Nanobody mutations against Thermotoga maritima glucokinase

The target is glucokinase (glk) from Thermotoga maritima, an enzyme that phosphorylates glucose. The site considered here is a surface formed by several helices and a neighbouring loop region.

Target sequence: MPKLKLIGVDLGGTTFSVGLVSEDGKILKKVTRDTLVENGKEDVIRRIAETILEVSDGEEAPYVGIGSPGSIDRENGIVRFSPNFPDWHNVPLTDELAKRTGKKVFLENDANAFVLGEKWFGAGRGHDHIVALTLGTGIGGGVVTHGYLLTGRDGIGAELGHVVVEPNGPMCNCGTRGCLEAVASATAIRRFLREGYKKYHSSLVYKLAGSPEKADAKHLFDAARQGDRFALMIRDRVVDALARAVAGYIHIFNPEIVIIGGGISRAGEILFGPLREKVVDYIMPSFVGTYEVVASPLVEDAGILGAASIIKERIGG

Starting nanobody (VHH): EVQLVESGGGLVQPGGSLRLSCAASGFTFSWYDMYWVRQAPGKGLEWVSEISWDSGYTKYPDSVKGRFTISRDNAKNTLYLQMNSLRPEDTAVYYCARESYDESSGEYTFDYRGQGTLVTVSS

Here is the predicted structure of the unmutated complex.
């Protein structure tokens, strides 16, 4: 029997991408378009539907998975609200797309889609107990336990980026202080580098970046590899924050694997070596040797693959 | 809670020495530059010394340079000030402070929390 193709939609505030994905996770075709939120929700939905039909033309692809930012009702396929889509209030996204495409459409939050992508196509394959983090502008997370996505009572569980790791630490956009996101995100790193320039302008970080305004995580880790003392200090702060959070997840979820994706994960062993060592400092001895901490293999494809994996999760396989 | 607890003050004659200590808790001490500041009776706060997180540099105003030495022990979360050749004008309440950055002004500020330790220099 011919194997069905999967359609993954990675919905963002600036762009959306639609991918045709083989059952084993190869992206066969990909189209990216501007979201154009300012044109209104009907235009956005229409353009997503047109792109789905374009990508799947001539293919047996009856199912669509959508990863969306914001608060969702996954049972009914509704986007309750999203900061990326200010005019979207209880939008019946899956029904609207089903009408326009003739396909069955499934919806999930984008961070939860990430852990599903790892489960079905990434480093989580063959594991029933997975913790995943994506380290980007913010920090998203997701959990699979006993083979199932953890969603919590109201569907909003697993906000892993908002565990407090630095009491009295930096202000987080969520309104509290010292969240993992406020210390270990790309945004947090840029802030530390801008704040440090006045006193540490001779650091290699700023020479590599060309200016404090352009200094980011790439420059930080490149300078840290070369032994820059200021870069190593910030790297150590990021590592400590991640280690405290990961130790907490290990204690709570007893995972087989902790997967870290997003742009910061591209740092490699300058990040992961010290992280693995530091996690041991924060866990009970009974957990030593029970988990692995790895970089996500999905890289740029994580959004589309995460979205496509929603189909595999909902259909049972 | 960030806590900074100063000790080691007392009464000393001109030309004498004292060593101040500051015990830090509630934050990761080794990630912050630290200061000593003082407040003489009826006067405002005066910066007295600065040390970087790794002790890689220290800084002093001319009024204390050569007489005072700041140091830190990151393993013990403790900041020190060795004060030698003390003068009556060094009489003040001494505070340790954590570096804080004010985004709106672009200025570093002194985040001090303790009651300080009184140093009195008189014959």
């Amino acid at each position: 029997m011919p194997k069905l193709k999967l359609i993954g939609v990675d919905l963002g505030g600036t762009t959306f991408s639609v991918g045709l994905v083989s059952e084993d996770g190869k992206i066969l075709k990909k189209v990216t378009r501007d979201t154009l939120v300012e044109n209104g929700k009907e235009d956005v939905i229409r353009r997503i539907a047109e792109t789905i039909l374009e990508v799947s033309d001539g293919e047996e692809a009856p199912y669509v998975g959508i990863g969306s930012p914001g608060s969702i009702d996954r049972e009914n396929g509704i986007v309750r609200f999203s900061p990326n889509f200010p005019d979207w209030h209880n939008v019946p996204l899956t029904d609207e797309l089903a009408k326009r495409t003739g396909k069955k459409v499934f919806l999930e939050n984008d961070a939860n889609a990430f852990v599903l992508g790892e489960k079905w196509f990434g480093a989580g394959r063959g594991h029933d107990h997975i913790v995943a983090l994506t380290l980007g502008t913010g920090i998203g997370g997701g959990v699979v336990t006993h083979g199932y996505l953890l969603t919590g009572r109201d569907g909003i569980g697993a906000e892993l980026g908002h565990v407090v790791v630095e009491p009295n630490g930096p202000m987080c956009n969520c309104g509290t202080r010292g969240c993992l996101e406020a210390v270990a995100s790309a945004t947090a790193i840029r802030r530390f580098l801008r704040e440090g320039y006045k006193k540490y302008h001779s650091s290699l970080v700023y020479k590599l970046a060309g200016s404090p305004e352009k200094a980011d995580a790439k420059h930080l880790f490149d300078a840290a590899r070369q032994g820059d003392r200021f870069a190593l200090m910030i790297r150590d702060r990021v590592v400590d924050a991640l280690a405290r959070a990961v130790a907490g997840y290990i204690h709570i979820f007893n995972p087989e694997i902790v997967i870290i994706g997003g742009g910061i994960s591209r740092a490699g062993e300058i990040l992961f070596g010290p992280l693995r060592e530091k996690v041991v400092d924060y866990i009970m001895p009974s957990f030593v040797g029970t988990y692995e901490v790895v970089a996500s293999p999905l890289v740029e494809d994580a959004g589309i693959l995460g979205a496509a994996s929603i189909i595999k999760e909902r259909i049972g396989g | 809670e960030v806590q900074l607890v100063e000790s080691g003050g007392g009464l000393v004659q001109p030309g004498g020495s004292l060593r101040l200590s500051c015990a830090a808790s509630g934050f990761t001490f080794s990630w912050y530059d630290m200061y000593w500041v003082r407040q003489a009776p009826g006067k405002g706060l005066e910066w007295v010394s600065e040390i970087s997180w790794d002790s890689g540099y220290t800084k002093y105003p001319d009024s204390v340079k050569g007489r005072f030495t700041i140091s830190r022990d990151n393993a013990k979360n403790t900041l020190y000030l060795q004060m030698n050749s003390l003068r009556p004008e060094d009489t003040a309440v001494y505070y340790c402070a954590r570096e804080s950055y004010d985004e709106s002004s672009g200025e570093y500020t002194f985040d001090y929390r303790g009651q300080g330790t009184l140093v009195t220099v008189s014959s």

Every structure and outcome below is computed, and none comes from a binding experiment. Residues are numbered sequentially along each chain, not by an antibody scheme. Each mutant is made from the running best and compared with it, beginning with the starting nanobody.

Mutant 1. W53L replaces a CDR2 tryptophan with the smaller leucine. Trp53 has no assignable partners, because the starting nanobody cannot be placed reliably on the target. The mutant fares just as poorly in the prediction and is not kept. Its placement is also uncertain, so leucine here is not enough to define an interface.

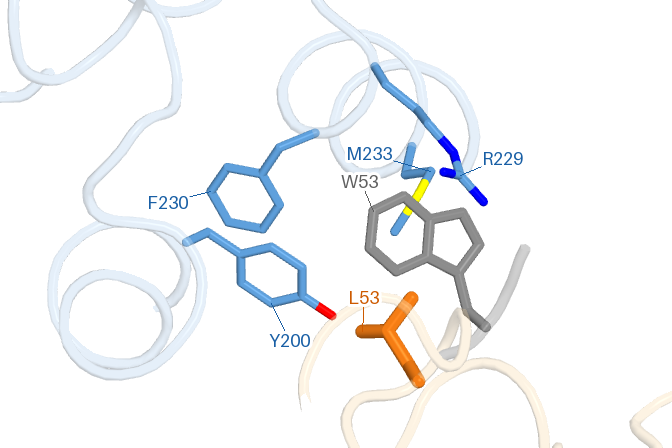
Close-up of W53L, with the old side chain in gray, the new one in orange and target residues Tyr200, Arg229, Phe230 and Met233 in blue. Dashes in these pictures mark polar contacts in a single prediction; the text follows the consensus of the predictions, so the two can differ.

Mutant 2. S30R, W53I and S100D change one residue in each CDR of the starting nanobody, again with no earlier contacts to go on. The mutant comes out far ahead in the prediction and becomes the running best. Ile53 rests against target Met233, Arg30 lies near the similarly charged target Lys278, and Asp100 has no consistent partner. The hydrophobic pairing of isoleucine and methionine is a plausible contributor, but the three effects cannot be separated.

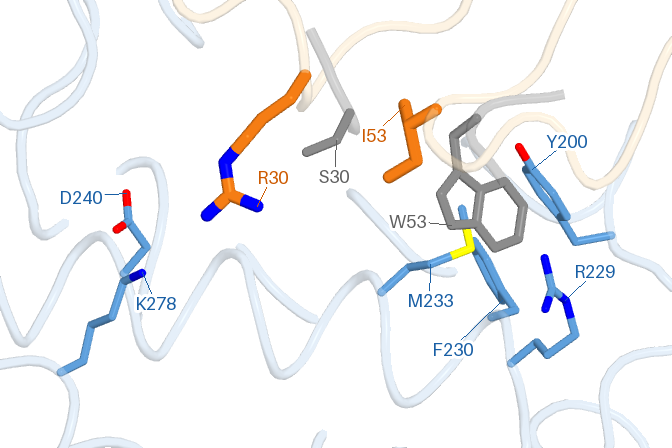
W53I and S30R, shown with target Tyr200, Arg229, Phe230, Met233, Asp240 and Lys278.

Mutant 3. T28I alters a CDR1 threonine that grazes target Glu166 and Pro167, and I53T alters the isoleucine on target Met233. The prediction puts the mutant about level, so the running best stands. Ile28 sits more fully against the same pair, Thr53 still meets the methionine, and binder Tyr32 gains a hydrogen bond to target Arg237. Better packing at 28 may offset a less hydrophobic contact at 53.

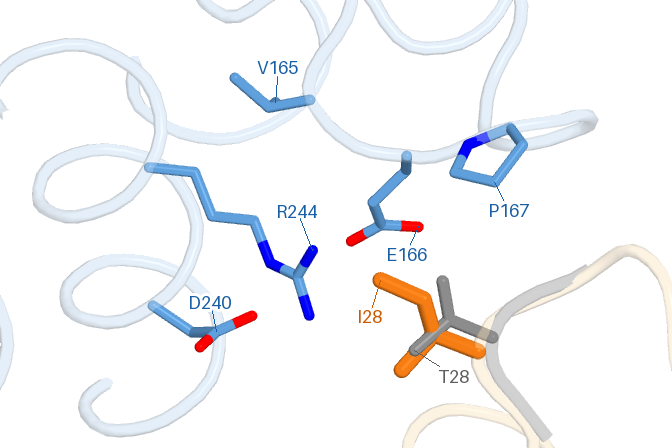
T28I beside target Val165, Glu166, Pro167, Asp240 and Arg244.

Mutant 4. Y57E replaces a CDR2 tyrosine with no lasting target contact. E103Y replaces a CDR3 glutamate that forms a salt bridge with target Arg194 while lying near the acidic target Glu195. This pair comes out behind in the prediction and is dropped. Glu57 bridges to target Arg229, while Tyr103 lies against target Arg191 and Glu195 and hydrogen-bonds to the latter. The lost salt bridge may outweigh these gains, though either mutation could be responsible.

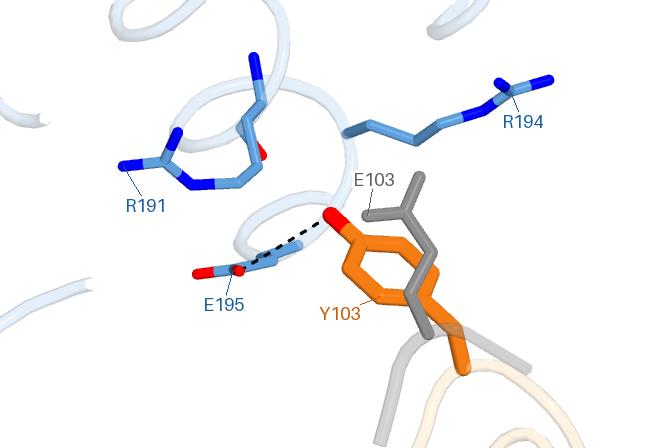
E103Y with target Arg191, Arg194 and Glu195.

Mutant 5. I53T changes the residue on target Met233, and Y101W enlarges a CDR3 ring that leans on target Glu195. The predicted result is roughly a tie, and neither mutation is carried forward. Both residues keep their partners, with Trp101 adding a hydrogen bond to the glutamate. Binder Tyr32 gains hydrogen bonds to target Glu166 and Arg237, and binder Asp100 pairs with target Arg177. The contacts do not explain why these additions bring no benefit.

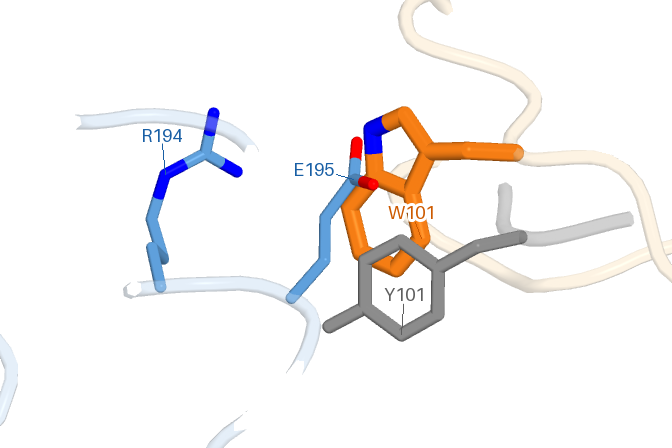
Y101W next to target Arg194 and Glu195.

Mutant 6. D100W puts tryptophan in place of a CDR3 aspartate that has no regular partner. It comes out slightly behind in the prediction and is set aside. Trp100 lies against target Arg177, and binder Arg98 is no longer close to that like charge. Both changes look helpful, so the small loss suggests that an acid suits this positively charged neighbourhood better than a bulky ring.

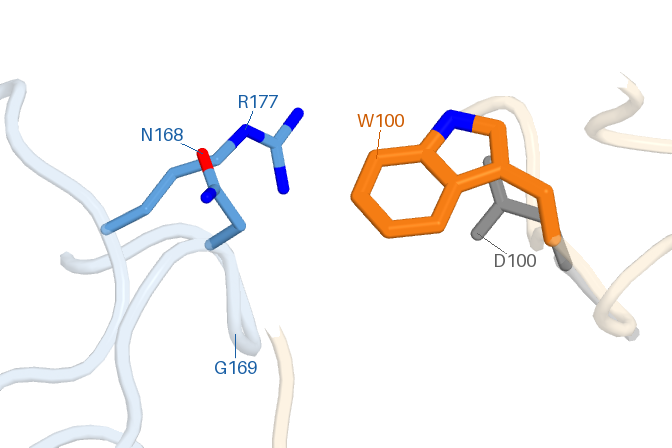
D100W with target Asn168, Gly169 and Arg177.

Mutant 7. G26N, D54L and Y108D are combined. The backbone of Gly26 hydrogen-bonds to target Asn168, and Asp54 forms a salt bridge with target Arg229. Tyr108 rests on target Lys198 and hydrogen-bonds to the backbone of target Glu195. In the prediction the mutant comes out behind, leaving the running best in place. Asn26 keeps the backbone bond, Leu54 touches target Tyr200, Arg229 and Phe230, and Asp108 has no stable contact. Binder Trp31 gains packing with target Met233, and binder Tyr32 bonds to target Glu166 and Arg237. Losing the salt bridge, the tyrosine's contacts or both probably costs more than these return.

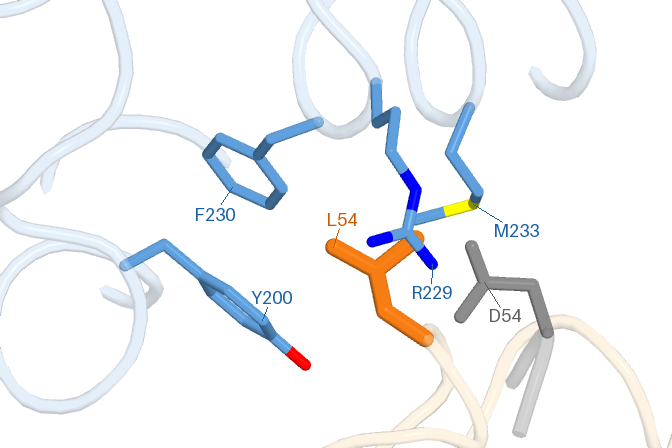
D54L among target Tyr200, Arg229, Phe230 and Met233.

Mutant 8. T28I and I53T are joined by G106D in CDR3. Beforehand, Thr28 brushes target Glu166 and Pro167, Ile53 meets target Met233, and Gly106 has no persistent partner. The mutant comes out slightly ahead in the prediction, and all three mutations enter the running best. Ile28 and Thr53 pack as in mutant 3, while Asp106 finds no fixed contact. Only G106D distinguishes the two mutants, so it may supply the small edge, perhaps through longer-range attraction to the site's lysines.

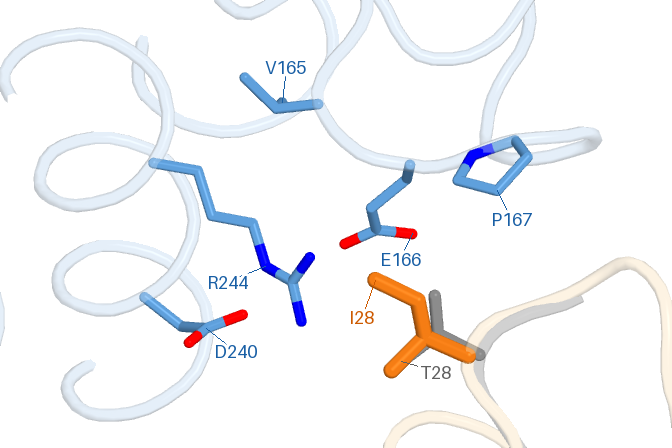
T28I, drawn with target Val165, Glu166, Pro167, Asp240 and Arg244.

Mutant 9. Y101R replaces the ring on target Glu195, and D106G returns the unpartnered aspartate to glycine. The prediction places this mutant behind, and it is discarded. Arg101 still lies on that glutamate and bonds to its backbone, while binder Glu103 gains contact with target Met171. However, binder Tyr108 loses its own bond to that backbone, and binder Thr53 leaves target Met233. Arginine may disturb how the loops sit, though its effect is not isolated.

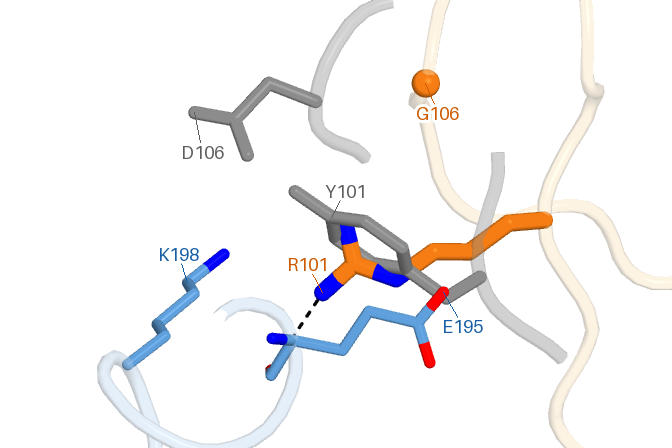
Y101R and D106G with target Glu195 and Lys198.

Mutant 10. D106G removes the same unpartnered aspartate, and Y112H replaces a CDR3 tyrosine that only skims target Arg177. The mutant is about even in the prediction, so the running best is unchanged. Neither Gly106 nor His112 holds a target contact. Unless the two effects cancel, both positions seem to matter little in this background.

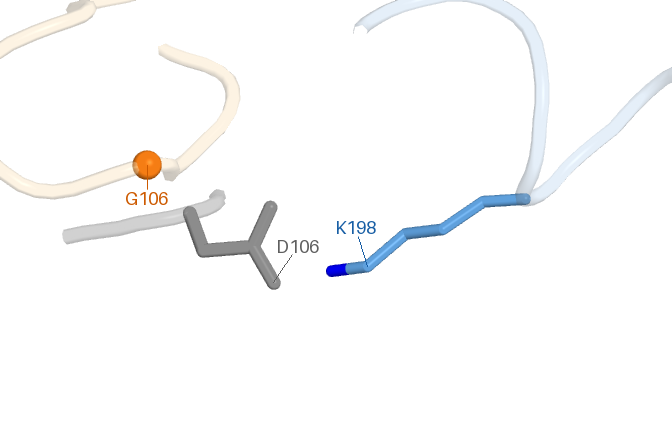
D106G near target Lys198.

Mutant 11. E50D shortens a CDR2 acid that bridges to target Lys199. Y101K replaces the ring on target Glu195, and Y108W replaces the tyrosine that bonds to that residue's backbone and rests on target Lys198. Together they come out far behind in the prediction and are not kept. The nanobody can no longer be placed with confidence, so no new contacts can be assigned. Disturbing three contacts along one target helix may remove too much support at once.

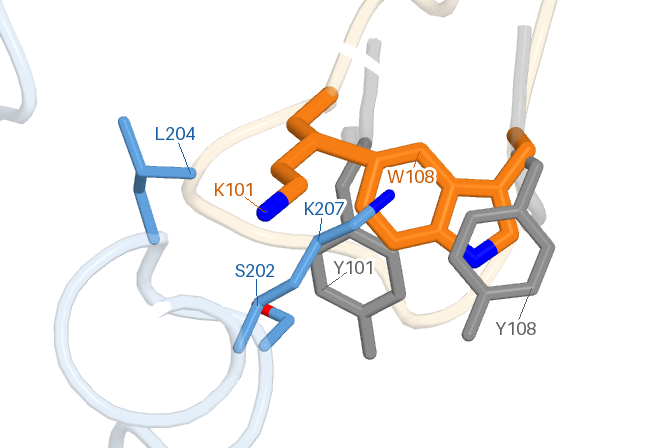
Y101K and Y108W, with the old binder laid onto the new pose and target Ser202, Leu204 and Lys207 drawn.

Mutant 12. T53V swaps a hydroxyl for a methyl group on the residue touching target Met233, and D100E lengthens an aspartate that lacks a steady partner. This mutant comes out ahead in the prediction and takes over as the running best. Val53 stays on the methionine, and Glu100 forms a salt bridge with target Arg177. Valine probably suits its nonpolar neighbour, and the longer acid may reach the arginine more easily. Either or both could account for the gain.

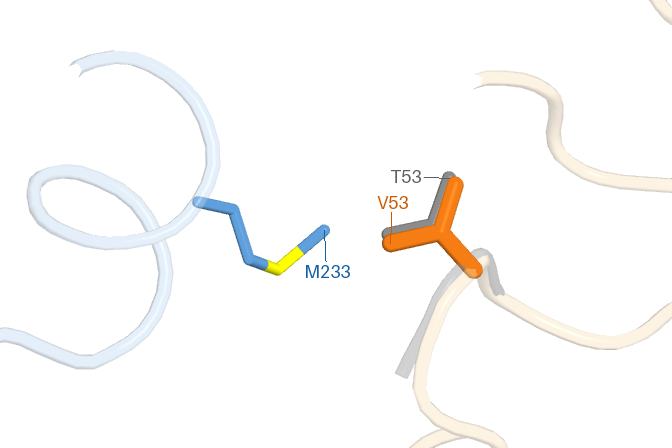
T53V against target Met233.

Mutant 13. V53H replaces the valine on target Met233, and E100D shortens the acid paired with target Arg177. D106G removes an aspartate whose backbone now hydrogen-bonds to target Lys198. The combination falls far behind in the prediction and is dropped. His53 touches target Tyr200 and Met233, Asp100 keeps the salt bridge, and Gly106 loses contact. Binder Tyr57 replaces binder Tyr108 against target Lys199, and binder Tyr32 gains a bond to target Glu166. A polar ring at 53 may fit poorly, or CDR3 may loosen, but no single cause is established.

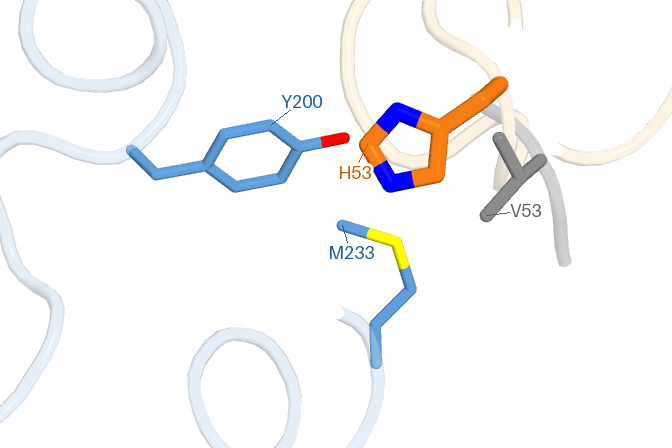
V53H with target Tyr200 and Met233.

Mutant 14. I28D, D33W and V53Y alter CDR1 and CDR2. Ile28 lies on target Glu166 and Pro167, Asp33 bridges to target Lys199 and hydrogen-bonds to target Tyr200, and Val53 meets target Met233. The mutant comes out far behind in the prediction, and the running best holds. Asp28 pairs with target Arg244 but approaches the like charge of target Asp240. Trp33 rests on target Lys199 and Tyr200, while Tyr53 spreads over target Tyr200, Phe230 and Met233. Among other shifts, binder Glu50 loses its bridge to target Lys199, and binder Tyr32 its bond to target Arg237. Taking two acidic partners from that lysine while adding two large rings is a likely cause.

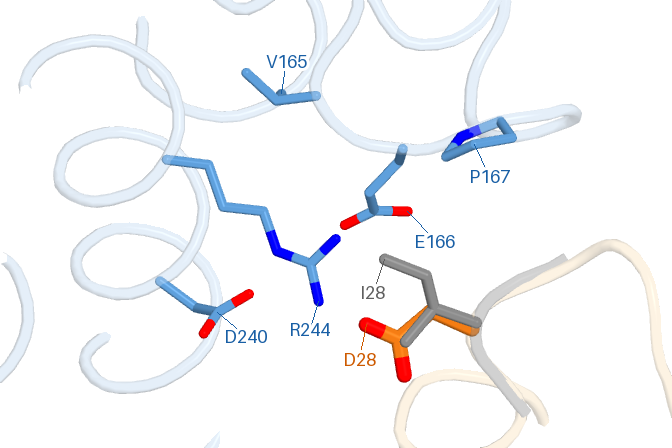
I28D with target Val165, Glu166, Pro167, Asp240 and Arg244.

The best design overall is mutant 12, which carries T28I, S30R, W53V, S100E and G106D relative to the start. It comes out far ahead of the starting nanobody in the prediction, with an interface modelled at moderate confidence.

Final sequence: EVQLVESGGGLVQPGGSLRLSCAASGFIFRWYDMYWVRQAPGKGLEWVSEISVDSGYTKYPDSVKGRFTISRDNAKNTLYLQMNSLRPEDTAVYYCAREEYDESSDEYTFDYRGQGTLVTVSS

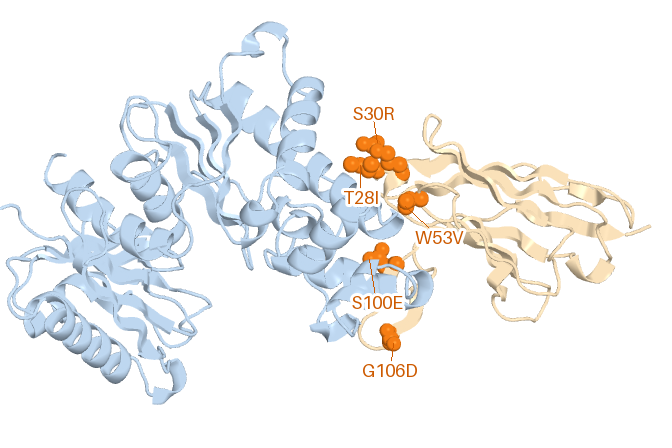
The whole final complex, with the target in pale blue, the binder in pale orange and side chains that differ from the start as orange spheres.

Against this target, the predictions favor binder acids facing the site's basic residues. Asp33, Glu50 and Glu99 surround target Lys199, Asp54 meets target Arg229, Glu100 meets target Arg177, and Glu107 meets target Lys198. Binder Arg30 supplies the reverse pairing with target Asp240. Several of these roles rest on the final model alone.

The predictions also favor compact, branched side chains for packing, with Val53 on target Met233 and Ile28 on target Glu166 and Pro167. Binder aromatics complete the interface: Trp31 and Tyr32 around target Arg237, and Tyr101 and Tyr108 along the target helix bearing Glu195. Designs with a ring at binder position 53, a charge replacing the tyrosine at 101 or 108, or an uncharged residue replacing the acid at 33, 54 or 103 fare worse, although these features are only compared alongside other mutations. On the whole, the predictions favor keeping established salt bridges over trading them for extra packing.